# Nanobody design against a barnacle peroxiredoxin

The target is peroxiredoxin-6-like isoform X2 from Amphibalanus amphitrite.

Target sequence: MVVLGEIFPNFEAESTEGHIRFHDFIRGSWCILLAHPSDFTPVCTTEMGAAAKMAPALLRRGVKMACISCDPVSSHKTWIEDIRAYNGLGSGPFPFPIISDEERQLAKKLGMIDPDEPRFDNKPATARAVFIIGPDLRLKLSMLYPGTTGRNFAEIQRIMESLLVTAKHKVVTPEQWQTRRPIRRKPVSEEQAPVEEPERRNTRRAWLAKSVSWCRS

Starting nanobody, numbered sequentially: QVQLVESGGGLVQPGGSLRLSCAASGISLRDANTGWYRQAPGKQRELVARSIGETFIAYADSVKGRFTISRDNDKSTVYLQMNSLKPEDTAVYYCNIAYRSEKSGRIEQSWGQGTQVTVSS

Predicted starting complex, target first:
Amino acid sequence: MVVLGEIFPNFEAESTEGHIRFHDFIRGSWCILLAHPSDFTPVCTTEMGAAAKMAPALLRRGVKMACISCDPVSSHKTWIEDIRAYNGLGSGPFPFPIISDEERQLAKKLGMIDPDEPRFDNKPATARAVFIIGPDLRLKLSMLYPGTTGRNFAEIQRIMESLLVTAKHKVVTPEQWQTRRPIRRKPVSEEQAPVEEPERRNTRRAWLAKSVSWCRS
Amino acid sequence: QVQLVESGGGLVQPGGSLRLSCAASGISLRDANTGWYRQAPGKQRELVARSIGETFIAYADSVKGRFTISRDNDKSTVYLQMNSLKPEDTAVYYCNIAYRSEKSGRIEQSWGQGTQVTVSS
Repeated sequence: MVVLGEIFPNFEAESTEGHIRFHDFIRGSWCILLAHPSDFTPVCTTEMGAAAKMAPALLRRGVKMACISCDPVSSHKTWIEDIRAYNGLGSGPFPFPIISDEERQLAKKLGMIDPDEPRFDNKPATARAVFIIGPDLRLKLSMLYPGTTGRNFAEIQRIMESLLVTAKHKVVTPEQWQTRRPIRRKPVSEEQAPVEEPERRNTRRAWLAKSVSWCRS
Repeated sequence: QVQLVESGGGLVQPGGSLRLSCAASGISLRDANTGWYRQAPGKQRELVARSIGETFIAYADSVKGRFTISRDNDKSTVYLQMNSLKPEDTAVYYCNIAYRSEKSGRIEQSWGQGTQVTVSS
């Protein structure tokens, strides 16, 4: 079982992108590792579509994604086409590797065994999990969901934004914190002639967490 | 033992129709993902039609409106109705089914051997 702040295991496994040594895969980036119970199922298929849509923007911000399940790589490769079809994705390269943990060694080590799921061939079922690993290779956040509850990827994105902000600025974020979308705000004057709204361009409103920052001490 | 056997291929003139069948033995199609792929000589295998579970169906743009995937769960058979066939539809057509194995509990996939479809004047 990995706890917050511990070094995440440097496991090796096969994936849709070939062999992976996990710490080499991360190498200076953040990583969101997503575990799912089974390929081809409706809940997992919707979740991977959401993940695939998020992945390019996250990568540009130094956040890699990877998925893992106990299915073989051949299953993952065929399943990618179902993910594309169901979620209206294009035919380009799939944006992250899907890792195979057929013997459940990683599932056991990472605490992803779901005791409420049926066992087949004396092999346990796995939960829906999220692990967020920082550039320092330490676990920053984890979530465990039962197989019957699909994950909310808008929430995963919100959490990832909080981790990026709090790592960069040494602040905290409050309940229901949302990142404003700066690129969706039209500048009042595009070339930024005299700042008519210095408070809006000031981080004051965008940084409610800044007003909370003195609570850190 | 799971086996998939395609049938219904053959030679047909442009504008003609064919109906492909994929008889599945050893599995249940209920809630399975079923589909048809094709591979022309010198090309990569491509998805033609997919049924994800029993309610969501997707088609390749090149066949949309001309081909229809369907299934008969009681007969464990998947179908592809191909209308308005074009020379570009010439390929070997393969059935693929992703199903939950009762023995292993995992989702497994199987491929058929393929059936040749040739559209030629």

Every structure and outcome we discuss is computed from a model of the interface, not measured.

## 1. I107L

We begin with I107L, which is expected to be a weaker binder than the starting design, our first template. In CDR3, I107 lies against target D39, F40 and T41. With leucine, the nanobody cannot be placed reliably, so this spot may depend on isoleucine's branching close to the backbone.

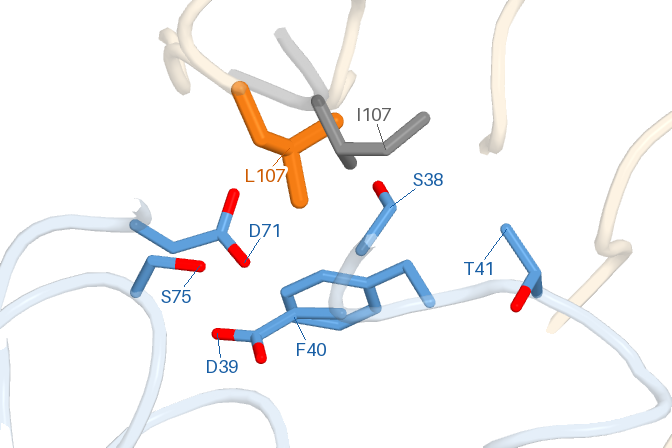
I107L beside target D39, F40 and T41, with the old side chain gray, the new one orange and the target's residues blue. Each close-up shows one of several predicted models, with close polar atoms joined by dashes; the discussion ignores those that don't recur across predictions.

## 2. A58D + A98L + S104R

Together, A58D + A98L + S104R make a much weaker predicted binder. In the template, A58 of CDR2 grazes target A85, while in CDR3, A98 rests on target F40 and S104 brushes F120 and D121. The variant's placement is uncertain. Leucine might crowd F40, but we cannot separate the three mutations.

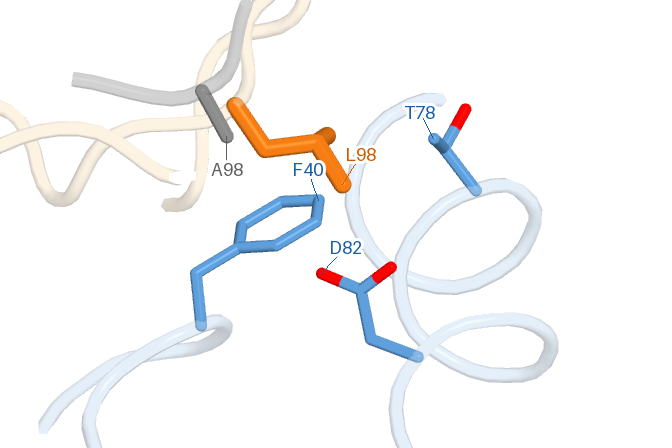
A98L near target F40, T78 and D82, with the variant overlaid on the template's pose.

## 3. R106S

With R106S, expected binding is essentially unchanged, and we keep the template. This CDR3 arginine only skims target C70, E102 and R104, whereas serine hydrogen-bonds to target R119. At this stage, the long side chain seems dispensable.

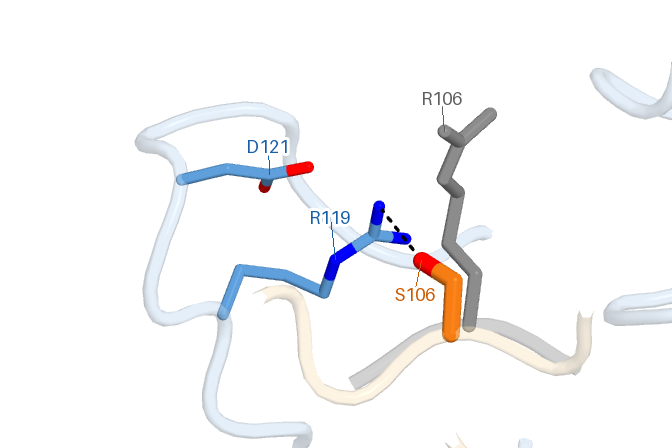
R106S near target R119 and D121, with the template overlaid on the new pose.

## 4. F56I

For F56I, we expect a weaker binder. The CDR2 phenylalanine sits against target A85 and Y86, and its replacement leaves no dependable model of the complex. Isoleucine is also hydrophobic, so the ring's reach and flat face may be what matters.

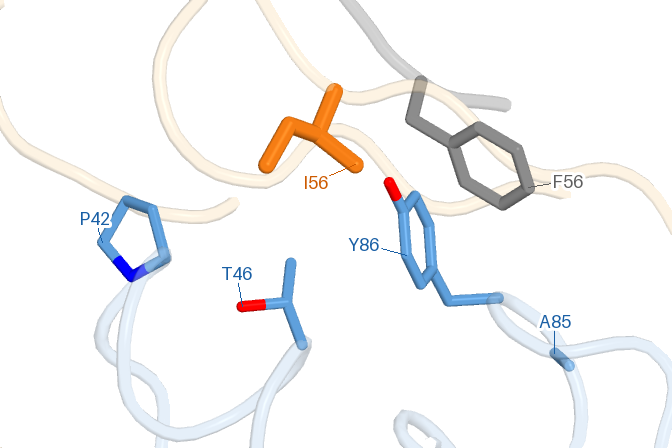
F56I among target P42, T46, A85 and Y86.

## 5. A58I

A58I is expected to be a much stronger binder, and it becomes the template. Where alanine hardly reaches target A85, isoleucine nestles against both A85 and Y86, plausibly covering nonpolar surface that a methyl group leaves open.

The nanobody also shifts on the target. Its framework residue Y37 gains a hydrogen bond to target D82, and its L47 meets E81 and D82. Meanwhile, binder N33 loses its hydrogen bond to D82, and I52 leaves D82 and Y86. The benefit may come partly from this rearrangement.

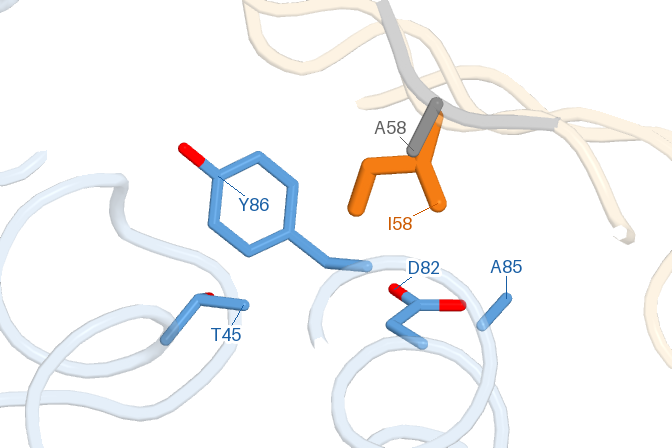
A58I near target D82, A85 and Y86, with the previous template overlaid on the new pose.

## 6. N96K

Next comes N96K, a far weaker binder by prediction. N96, at the base of CDR3, just brushes target T78, and the lysine variant has no trustworthy placement. So light a contact does not explain the loss, though a long, charged side chain may be hard to accommodate here.

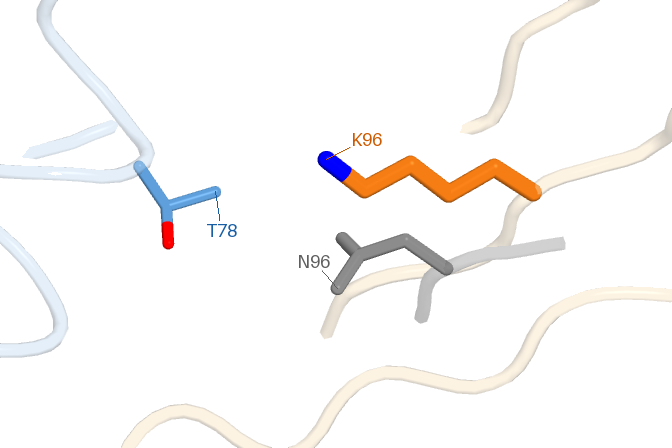
N96K beside target T78.

## 7. I107R

I107R is likewise expected to be a much weaker binder. In the current template, I107 fits against target D39, F40, D71 and S75. Those aspartates might seem to invite arginine, yet the variant cannot be positioned with confidence. Taken with I107L, this suggests that the site selects for shape.

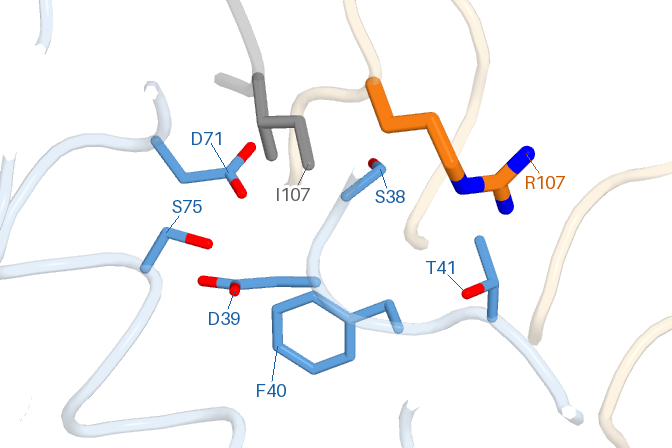
I107R surrounded by target D39, F40, D71 and S75.

## 8. R100S

The prediction for R100S is a far weaker binder. This CDR3 arginine hydrogen-bonds to target S38, forms a salt bridge with D71 and lies along F120. Serine has neither the charge nor the length to do all that, which probably explains why no convincing complex emerges.

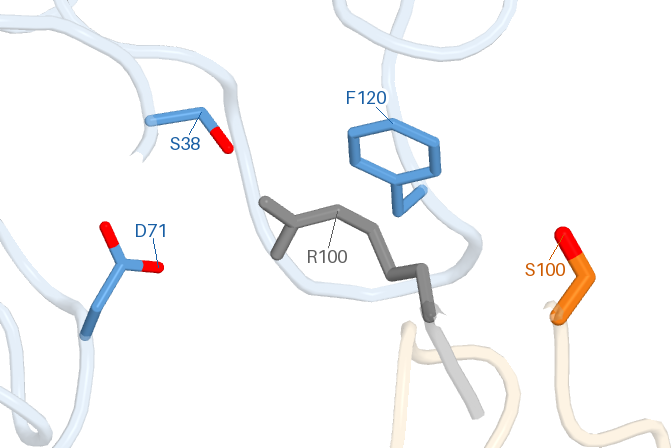
R100S near target S38, D71 and F120, with the variant overlaid on the template's pose.

## 9. Y99D + R100P + G105A

Combining Y99D + R100P + G105A in CDR3 yields a much weaker expected binder. The nanobody shifts, and proline keeps none of R100's contacts. Position 99 has no lasting target contact before or after. G105 only skirts target F120 and K123, while A105 makes a backbone hydrogen bond to target R104. Given R100S, losing the arginine is a likely contributor, although proline may also reshape the loop.

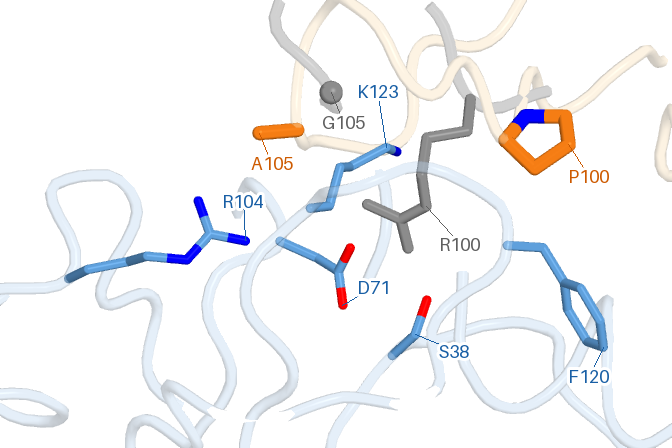
R100P + G105A near target S38, D71, R104, F120 and K123.

## 10. G53I

With G53I, we again expect a far weaker binder. The CDR2 glycine scarcely touches target W214, and isoleucine settles against V212, near the target's C-terminus. That added contact does not explain the result; perhaps the loop needs glycine's backbone freedom.

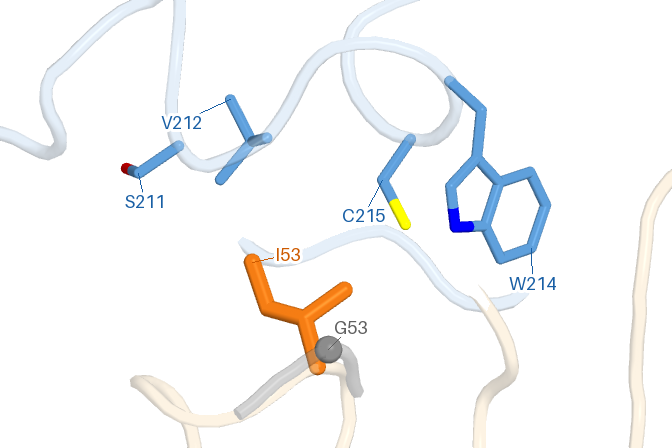
G53I near target V212 and W214.

## 11. K103I + R106D + I107V

K103I + R106D + I107V, all in CDR3, is predicted to be a much weaker binder. In the template, K103 merely grazes target D121, but R106 now leans on target P72 and forms a salt bridge with target E102. The variant's placement is unresolved. Aspartate could repel E102, and valine could underfill the site between D39, F40, D71 and S75, but neither mutation is tested alone.

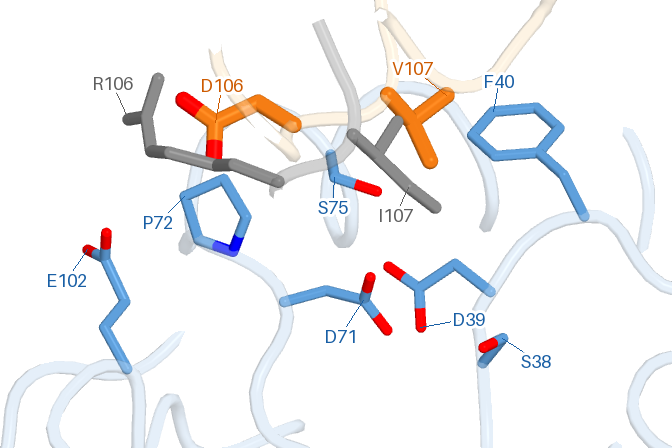
I107V + R106D near target D39, F40, D71, P72, S75 and E102.

## 12. I52L

From I52L we expect a stronger binder, and we carry it forward. Both side chains at this CDR2 position pack against target F40, T41 and P42. Leucine gives up the contact with target W214, and binder F56 loses its contact with T45. The contacts alone do not explain the gain, though leucine's shape may suit the F40–P42 stretch better.

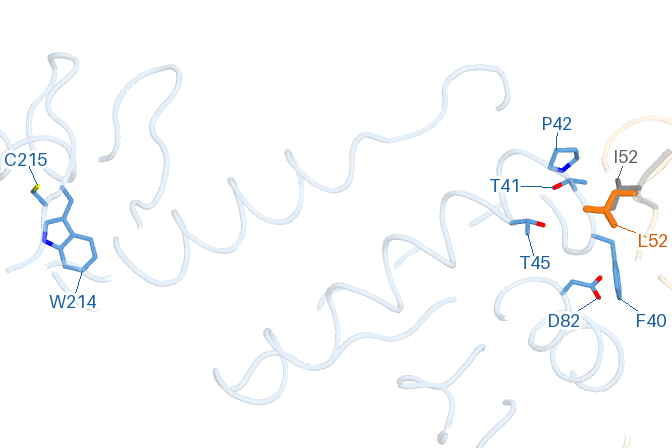
I52L beside target F40, T41, P42 and W214.

## 13. T55D + I57L + E102R

The variant T55D + I57L + E102R is expected to be a stronger binder and becomes the template. In CDR2, position 55 stays without a regular target contact, and position 57 goes from none to brushing target Y86. Binder residue 102, in CDR3, only grazes target D121 either way, and binder Y37 loses its hydrogen bond to D82. Replacing a negative charge with a positive one near D121 might help, but these contacts give no clear explanation, and no single mutation can take the credit.

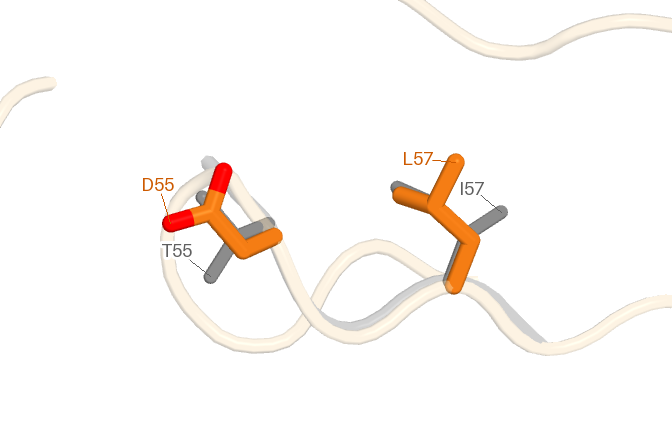
T55D + I57L, with no target residue close enough to be drawn.

## 14. G53T + R106Y + Q109L

G53T + R106Y + Q109L gives a far weaker predicted binder. Threonine brings position 53 into slight contact with target P42. Tyrosine loses R106's salt bridge to target E102 and only skims that region. In CDR3, Q109 hydrogen-bonds to target T78 and the backbone of S74; leucine packs against F40 and T78 but cannot make those bonds.

Elsewhere, binder Y37 and the I107 backbone gain hydrogen bonds to target D82 and D71, respectively, and binder W111 meets T78. Binder L52 leaves T41, and I58 leaves D82. The lost polar contacts and the lost glycine could both contribute.

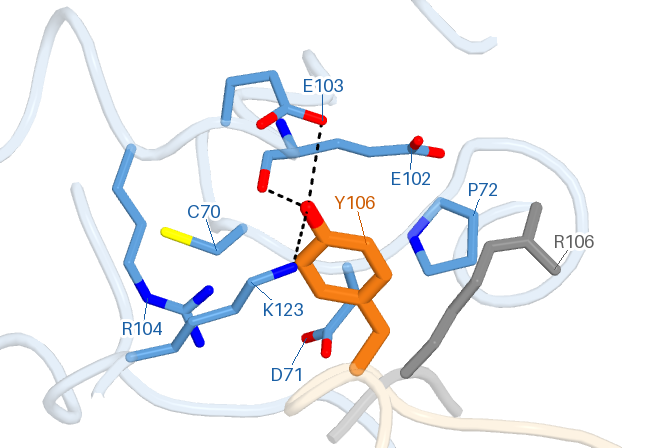
R106Y near target C70, D71, P72, E102 and R104.

## 15. L52H + L57D + Q109F

We expect L52H + L57D + Q109F to be a weaker binder. Histidine keeps contact with target F40 and P42 and hydrogen-bonds to the F40 backbone, but loses T41. Position 57 still only brushes target Y86. Phenylalanine exchanges Q109's hydrogen bonds for packing against target F40, S75 and T78, while binder A98 loses contact with F40. The new packing may not repay the lost bonds, though the mutations' effects are entangled.

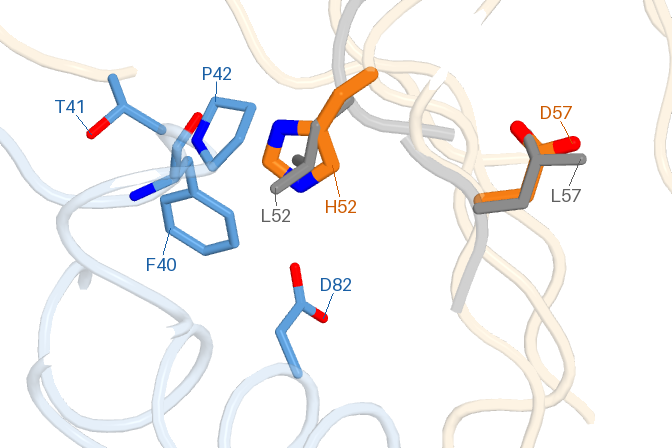
L52H + L57D near target F40, T41, P42 and D82, with the template overlaid on the new pose.

## 16. K103E + R106Y + Q109L

K103E + R106Y + Q109L is predicted to be a weaker binder, so the template stays. Like the lysine, binder E103 is marginal, grazing target D121 and now K123. Y106 rests on target C70 and P72 and hydrogen-bonds to the target's E103 backbone, but the salt bridge is gone. L109 again contacts F40 and T78 without glutamine's hydrogen bonds. Binder Y37 gains packing on T78 and a hydrogen bond to D82, while I107 loses D39.

The setback is smaller than in variant 14, which has G53T in place of K103E. That fits a preference for glycine at 53 without proving it.

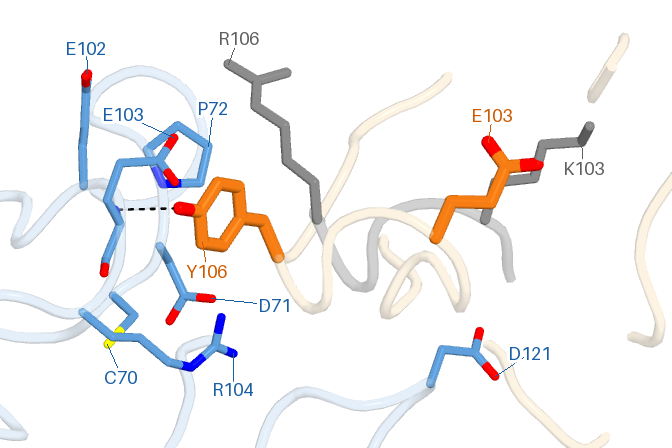
R106Y + K103E near target C70, P72, E102, E103 and D121.

## What this target wants

The best design is variant 13, carrying I52L + T55D + I57L + A58I + E102R. Its interface is modelled with confidence, and it is expected to be a much stronger binder than the starting nanobody.

Final sequence: QVQLVESGGGLVQPGGSLRLSCAASGISLRDANTGWYRQAPGKQRELVARSLGEDFLIYADSVKGRFTISRDNDKSTVYLQMNSLKPEDTAVYYCNIAYRSRKSGRIEQSWGQGTQVTVSS

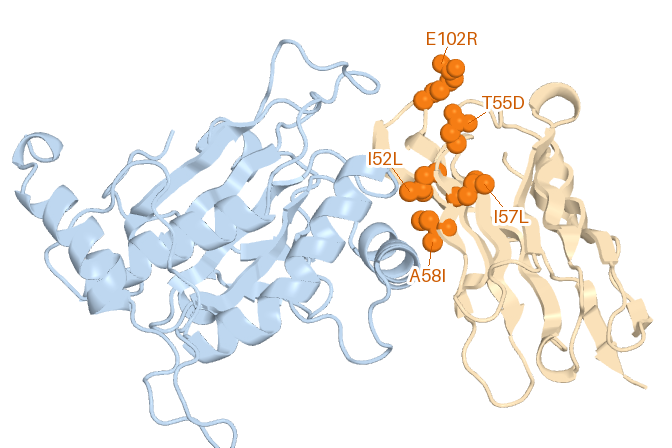
The final complex, with the target pale blue, the binder pale orange and the side chains that differ from the start shown as orange spheres.

The predictions favor well-fitted hydrophobic side chains on the target's F40 loop and around A85 and Y86. On the binder, that means L52 against F40–P42, an aromatic F56 against P42, T46 and Y86, and I58 against D82, A85 and Y86, the clearest single gain. Binder A98 and I107 also cover F40, and isoleucine at 107 is preferred to both leucine and arginine.

Around this packing, the models favor polar partners. Binder R100 pairs with target D71 and S38 despite the nearby positive charge of target R104, and binder Q109 hydrogen-bonds to S74 and T78. Binder R106 pairs with target E102, although it seems dispensable in the starting design. Binder R50's salt bridge to D82, N33's hydrogen bond to the F40 backbone and L47's packing on E81 also support the interface, but no variant tests them.

The predictions argue against removing R100, putting lysine at 96 or replacing G53 with a branched residue. Hydrophobic replacements for Q109 also look unpromising, though they appear only in combinations. Against this target, extra contacts alone are not enough: the predictions favor side chains whose shape and polarity match their site.